Side-chain substitutions in a minibinder against a bacterial PEP-utilising enzyme domain

The target was a bacterial PEP-utilising enzyme mobile domain-containing protein.

Target sequence: MPSAPRSVRAATPRLQRRGRRSASRTIAGVRELGRGTKVFDHAPVGGAWRVLEGPEDVLGLMDAGGGTGVVAVVRDAGATFLAPLYHELTAVVCTSGTPRSHIGIVSREFQLPCVVAAVFPGGEPGPGTEVEVDCSGPDGVIRAPAG

Starting binder sequence: MIEEFRRYLEELLEFARRLVARLRRLADRNPEKFRRFMRYFLRFMTAELSRLFFRAYREMPEEERDELTDIFFDFYERFFGMFVDLFEEVERRR

In silico complex, binder last:
């Protein structure tokens, strides 16, 4: 059954409240922000972090020039509102769902790197942050430059 | 079950209306980009809505399947009709 997205109800971002930790993985000037389940194998890609919680956000992104260079972040793994953007997006990150969820199925069809059930122990990056989505290893890993 | 599906389709119709408004402006600003988007989007949505229908049909109790089918194809005609109307509007300006 497809999920019926609610156009005016946004999912509250899930914040990992684990206190301050220096346990983030850091590799050569990049810091791991979070990880989840990759939908399929793909080389790392980079793009700007953009949360799209419903149709208003998608339409707003279209008004701002579209999805080129954008890592789209969604809360609902069944969301259909990304349809106008799939041909342009750099990657999709979803904070719920499984690889068999709607977002995973469509992302594989477009060969669009996709991480589902993503968690961010220190919180998600701010809007517009340049991130790397790496689906080449066992998990899907989201990183940002340390400086 | 059937009422949640109906509501979901109405939300998709509302989204389509707002998307058409933006595509109309795109057609004015950049006709080539408009045509590429329309080709992509109509093909994608044909497949996507077909998958939506069959998933809902399989999960719907047998006694509701005729109504589901009627609701869906009424929606289908209205949804794609908006894009057909837009295309014809754009062609009239040529």

All structures and effects on binding described here were predicted by computation, and none was measured in a laboratory.

The binder substitution Tyr40Phe was predicted to weaken the interaction with the target. On the binder's second helix, Tyr40 had hydrogen-bonded to the backbone of the target's Ala83 and rested against its His87 and Phe110. Phenylalanine kept only the Phe110 contact, suggesting that the hydroxyl held the ring in place. The starting design remained the baseline.

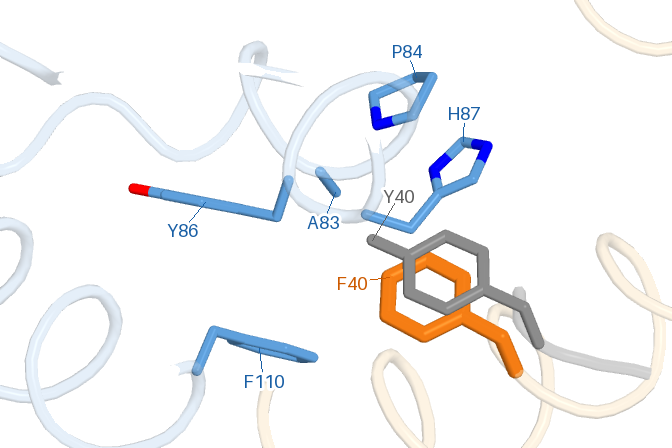
Tyr40Phe beside the target's Ala83, His87 and Phe110, with the old side chain gray, the new one orange and target residues blue. Dashes in these pictures mark polar contacts in a single prediction; the discussion ignores those that don't recur across predictions.

After Arg51Tyr, the binder showed a loss in predicted affinity relative to the baseline. This second-helix arginine had formed a salt bridge with the target's Glu109, which a neutral tyrosine could not reproduce. The ring lay against the target's His102 instead, and the binder shifted, losing some first-helix contacts. The substitution was dropped.

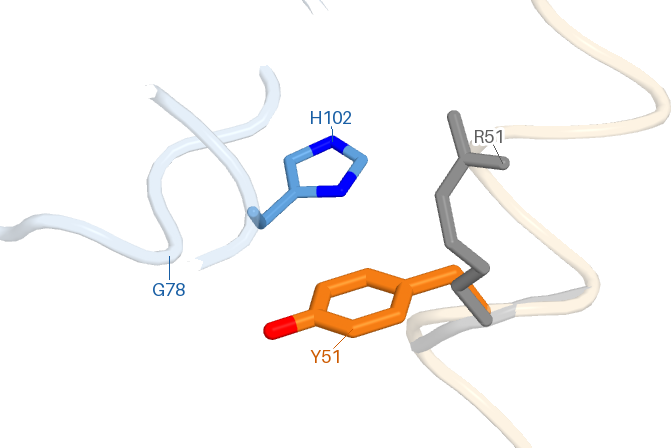
Arg51Tyr near the target's Gly78 and His102, with the old binder laid onto the new pose.

Once Tyr8Phe, Arg18Glu, Phe37Asp and Glu48Ser were in the sequence, predicted affinity was far lower. No reliable binding arrangement emerged. The original residues had supplied hydrogen bonds to the target's Thr80 (Tyr8) and His102 (Glu48), a salt bridge to its Glu56 (Arg18), and packing against its Pro84 and His87 (Phe37). Any of these losses could have contributed, and the set was discarded.

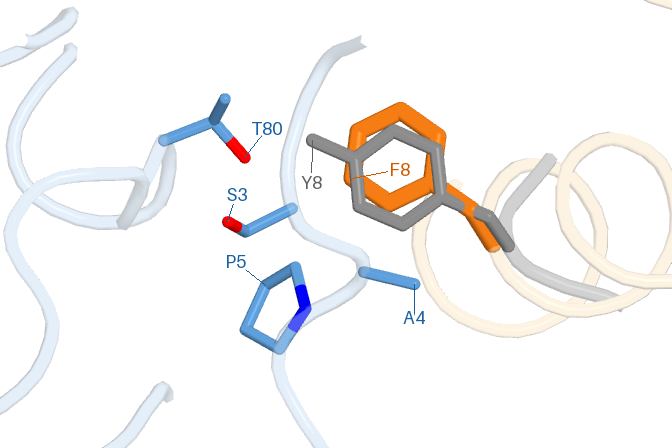
Tyr8Phe laid onto the earlier pose, near the target's Ser3, Ala4, Pro5 and Thr80.

The predicted affinity conferred by Glu11Gln, Leu12Asp, Phe37Tyr and Glu48Arg trailed that of the baseline by a wide margin. The binder's placement was uncertain. Leu12, which had only grazed the target's Thr80, acquired a charge, while the residue that had bonded to the target's His102 had its charge reversed. Either might have been disruptive, but neither was isolated, and the baseline stood.

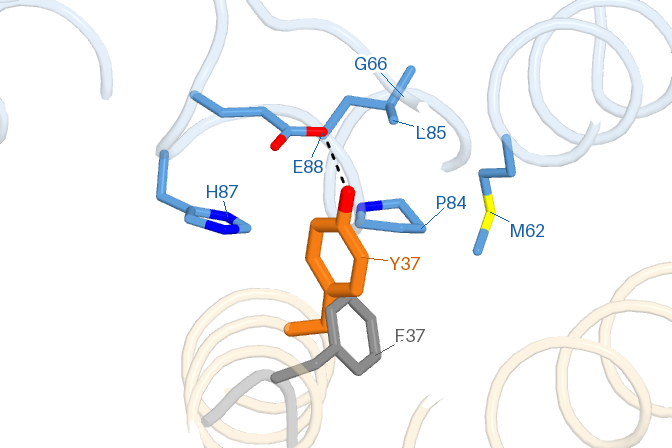
Phe37Tyr near the target's Met62, Pro84, His87 and Glu88.

Phe44Val was predicted to strengthen the interaction. Phe44, on the second helix, had packed against the target's Ala83, Tyr86, Val106 and Phe110, and valine retained all but Val106. The binder shifted, bringing its Phe15 against the target's Val58 and its Tyr40 against Pro84, with a new hydrogen bond from Tyr40 to the His87 backbone. Although Tyr8 and Leu19 lost some packing, the smaller side chain apparently let the neighbouring residues seat better. This variant became the baseline.

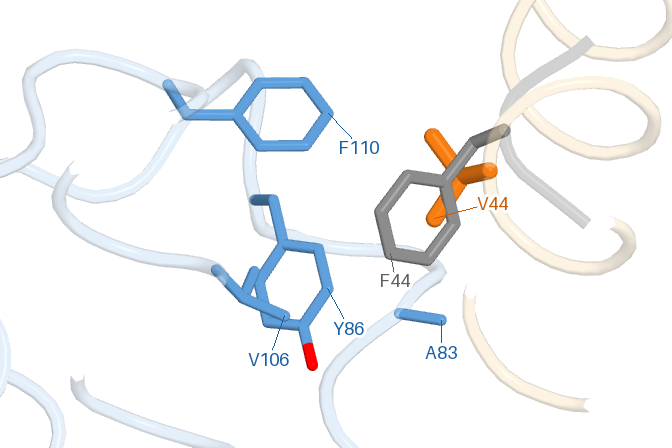
Phe44Val among the target's Ala83, Tyr86, Val106 and Phe110.

After Leu12Ala, Arg22Gln, Tyr40Arg and Arg51Lys, the binder showed approximate parity with the baseline in predicted affinity. It bound differently, however. The salt bridges to the target's Asp63 and Glu109 disappeared, Gln22 bonded to the target's Glu53 backbone, and Arg40 lay against its Met62 and Pro84. The tie therefore said little about tolerance in the earlier arrangement, and the variant was not adopted.

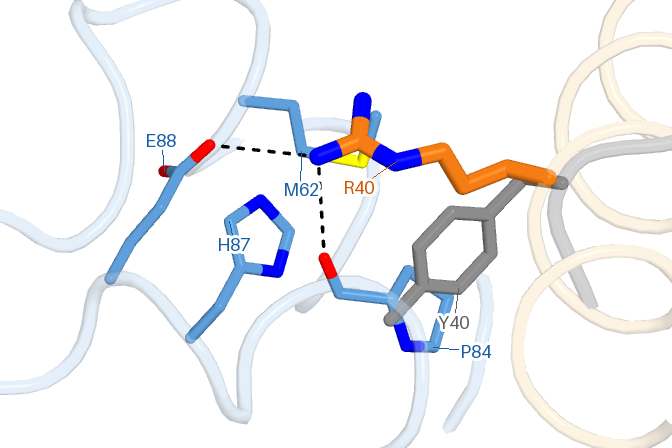
Tyr40Arg near the target's Met62, Pro84 and His87, with the old binder laid onto the new pose.

With Phe41Trp in the sequence, predicted affinity was essentially unchanged. Despite a shift of the binder, the larger ring touched the same target residues, Ala83 and Pro84. This second-helix site seemed to have room for extra bulk without rewarding it, and phenylalanine was retained.

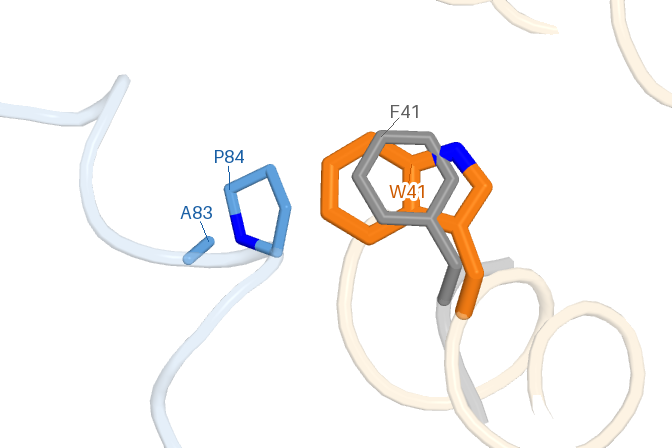
Phe41Trp beside the target's Ala83 and Pro84.

The affinity expected from Tyr8Phe, Phe15Arg, Phe37Leu and Arg55Lys fell far short of the baseline's. No dependable complex was obtained. On the first helix, Phe15 had covered a nonpolar patch formed by the target's Pro55, Val58, Leu59, Phe81 and Pro84. Burying a charge there would be costly, although the loss of the Tyr8 hydroxyl and the Phe37 ring may also have mattered. None was kept.

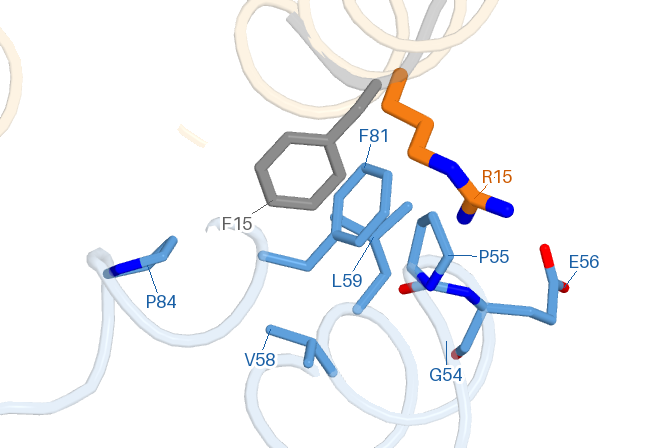
Phe15Arg laid onto the earlier pose, near the target's Pro55, Val58, Leu59, Phe81 and Pro84.

Phe37Tyr on its own weakened the modelled interaction. The second-helix ring left the target's Pro84, stayed on His87, and reached Met62 and Glu88, hydrogen-bonding to the latter. As the binder moved, its Tyr40 lost the target's Ala83 backbone and Pro84, and its Phe15 lost Val58. The new contacts apparently did not repay this displacement, so Phe37 stayed.

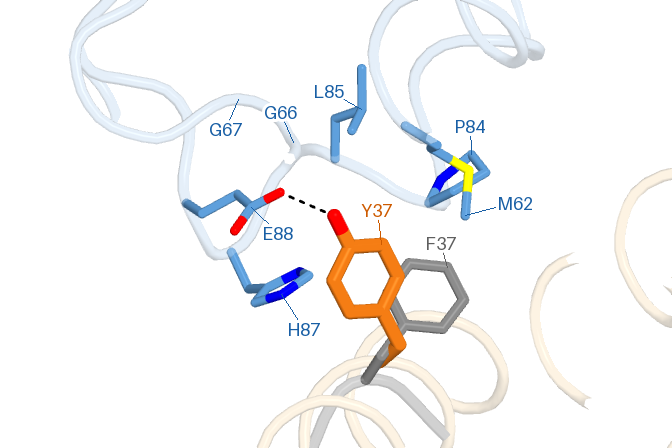
Phe37Tyr near the target's Met62, His87 and Glu88, with the old binder laid onto the new pose.

After Leu12Ile, Met45Asn, Glu48Asp and Arg58Leu, the binder showed a large loss in predicted affinity. Its position could not be established. In the baseline, Leu12 had touched the target's Phe81, Met45 its Ala83, and Glu48 had bonded to its Tyr86 and His102. A shorter acid and a polar replacement for methionine plausibly suited this surface less well, but their effects were inseparable. The set was rejected.

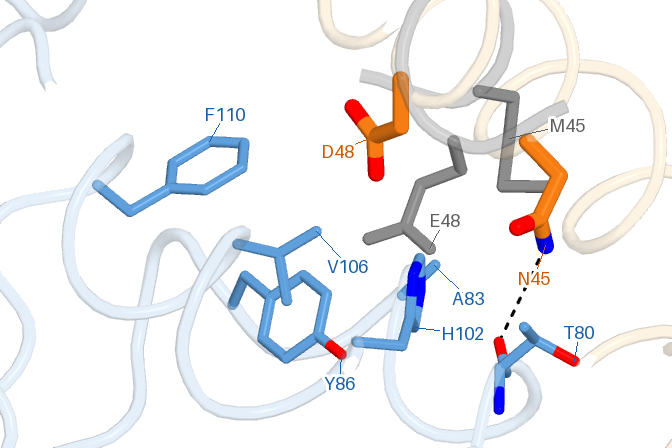
Glu48Asp and Met45Asn near the target's Ala83, Tyr86 and His102.

Once Arg18Leu, Tyr40Phe, Glu48Asp and Arg55Glu were present, computed affinity was much lower. Leu18 kept contact with the target's Leu59 but could not pair with Glu56. Phe40 lacked the tyrosine's bonds to the target's Ala83, Tyr86 and His87 backbone, and Asp48 reached His102 but no longer Tyr86. The combined loss of polar anchors offered a likely explanation, and the baseline was unchanged.

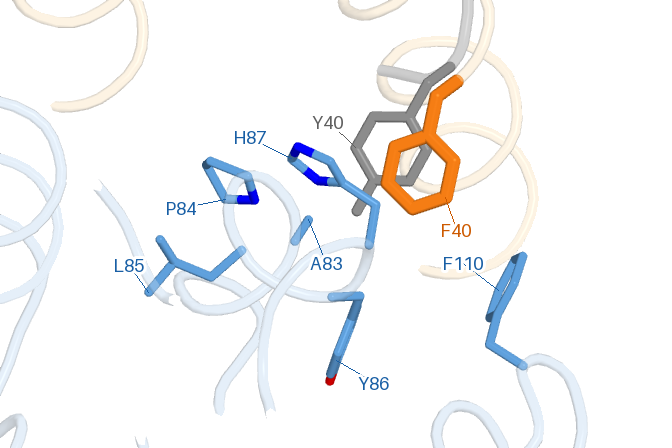
Tyr40Phe beside the target's Ala83, Tyr86, His87 and Phe110.

The predicted affinity conferred by Glu11Arg, Leu12Met, Phe37Leu and Glu48Lys lay far below the baseline's. There was no trustworthy bound structure to inspect. Lysine could not accept hydrogen bonds as Glu48 might from the target's Tyr86 and His102, and leucine removed the ring beside its Pro84 and His87. The cause remained unresolved, and the variant was set aside.

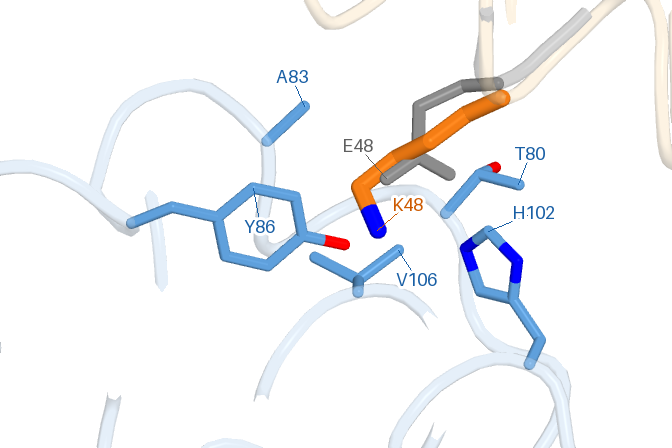
Glu48Lys laid onto the earlier pose, near the target's Tyr86 and His102.

Tyr40Lys was predicted to weaken the interaction greatly. Lysine only brushed the target's His87 and Phe110 and made none of the tyrosine's backbone hydrogen bonds. The binder shifted, and its Glu48 lost the bond to the target's Tyr86. In this binding arrangement, the site appeared to need both a ring and a hydroxyl, and Tyr40 was kept.

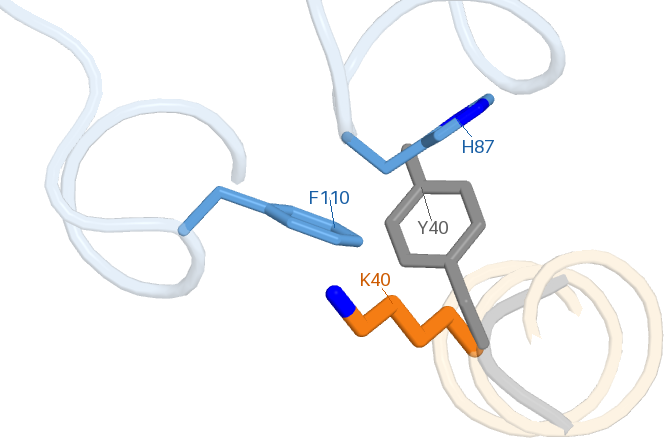
Tyr40Lys near the target's His87 and Phe110, with the old binder laid onto the new pose.

After Arg18Ala, Arg36Glu, Glu77Asp and Phe87Tyr, the binder showed a gain in predicted affinity. Ala18, on the first helix, gave up the salt bridge to the target's Glu56 but still touched Leu59. The other substituted residues, on the second and third helices, made no persistent target contact. The binder's Leu19 regained the target's Pro84, while its Phe41 lost Ala83. These contacts did not explain the gain, and no single substitution could be credited. All four entered the baseline.

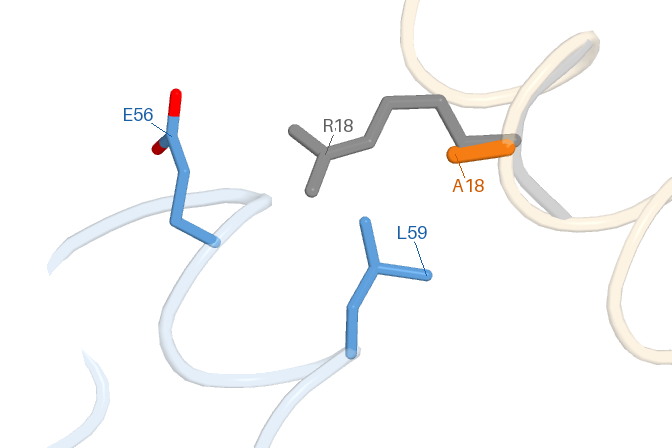
Arg18Ala beside the target's Glu56 and Leu59.

With Glu48Ser alone in place, predicted affinity was lower. The second-helix glutamate had packed against the target's Ala83 and Tyr86 and hydrogen-bonded to Tyr86 and His102. Serine merely skimmed His102 and Val106, and was probably too short to bridge the same partners. Glu48 was retained.

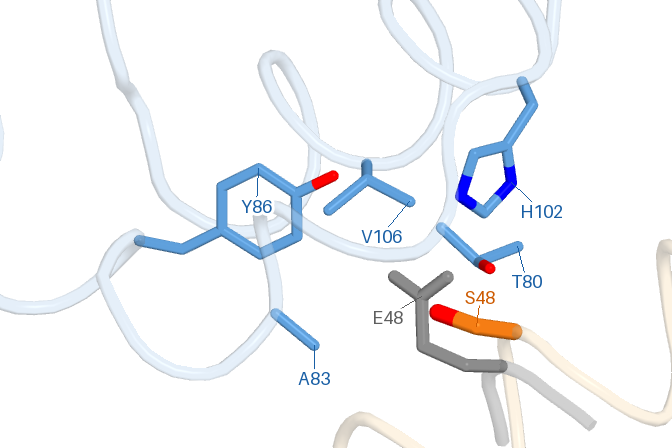
Glu48Ser near the target's Ala83, Tyr86, His102 and Val106.

The affinity computed for Leu12Arg, Phe15Leu, Glu48Arg and Arg55Gly trailed the baseline's badly. No convincing placement was found. The variant shrank the side chain covering the target's Pro55 and Phe81, reversed the charge facing its Tyr86 and His102, and introduced glycine, which tends to destabilise helices. Any of these might have contributed, and all were discarded.

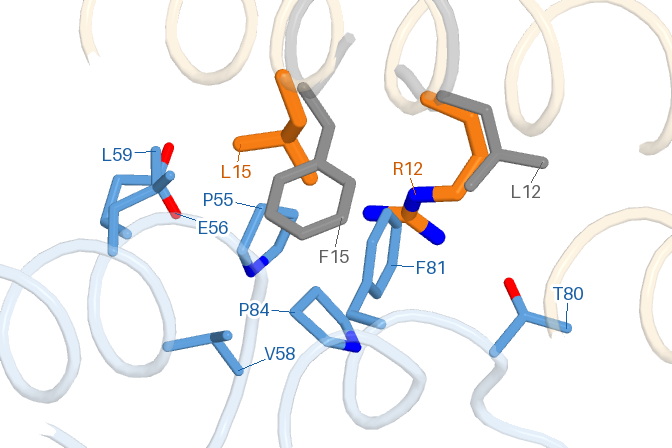
Phe15Leu and Leu12Arg laid onto the earlier pose, near the target's Pro55, Leu59, Thr80 and Phe81.

Val84Asp left the predicted interaction about as it was. Neither side chain at this third-helix position made lasting contact with the target, which probably explained the indifference. The substitution was not carried forward.

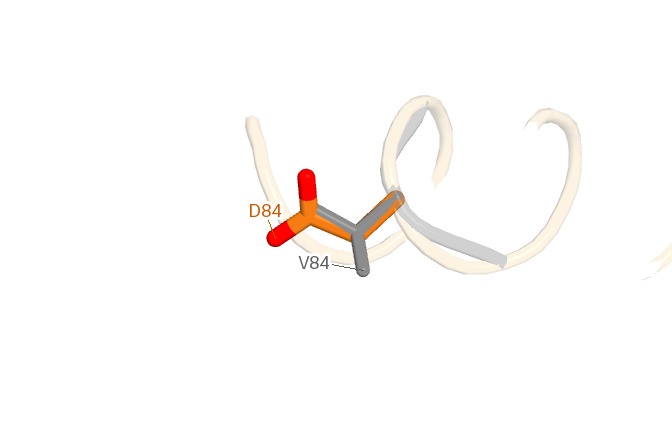
Val84Asp, with the old binder laid onto the new pose and no target residue close enough to draw.

The best design overall carried Arg18Ala, Arg36Glu, Phe44Val, Glu77Asp and Phe87Tyr. It had a confidently modelled interface and was predicted to bind better than the starting design.

Final binder sequence: MIEEFRRYLEELLEFARALVARLRRLADRNPEKFREFMRYFLRVMTAELSRLFFRAYREMPEEERDELTDIFFDFYDRFFGMFVDLYEEVERRR

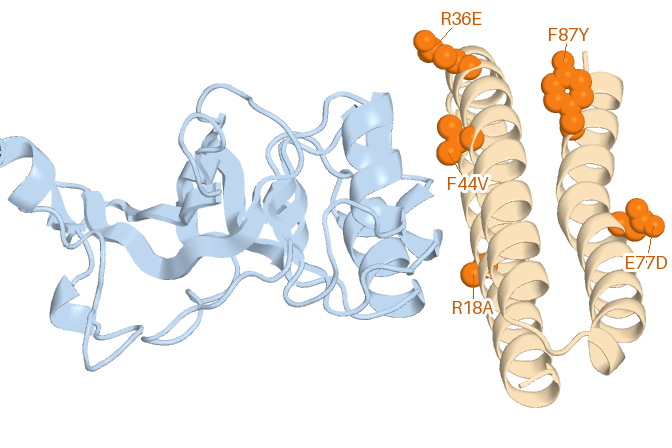
The final complex, with the target pale blue, the binder pale orange and side chains that differ from the start as orange spheres.

The predictions favoured a binder whose first two helices covered the target's nonpolar surface and anchored to nearby polar groups. Single substitutions supported tyrosine at binder position 40 for the target's Ala83 to His87 backbone, glutamate at 48 for Tyr86 and His102, arginine at 51 for Glu109, and phenylalanine at 37 for Pro84 and His87. Compact valine was preferred to phenylalanine at 44, while 41 accepted phenylalanine or tryptophan. The binder's Phe15 and Leu19 covered the patch around the target's Leu59 and Pro84, and its Tyr8 and Arg22 engaged Thr80 and Asp63, though none of these was varied alone. The salt bridge from position 18 appeared dispensable. The predictions argued against removing the ring or hydroxyl at 40, shortening the acid at 48, replacing the charge at 51 with a ring, or adding a hydroxyl at 37, and less directly against placing charge on the nonpolar patch.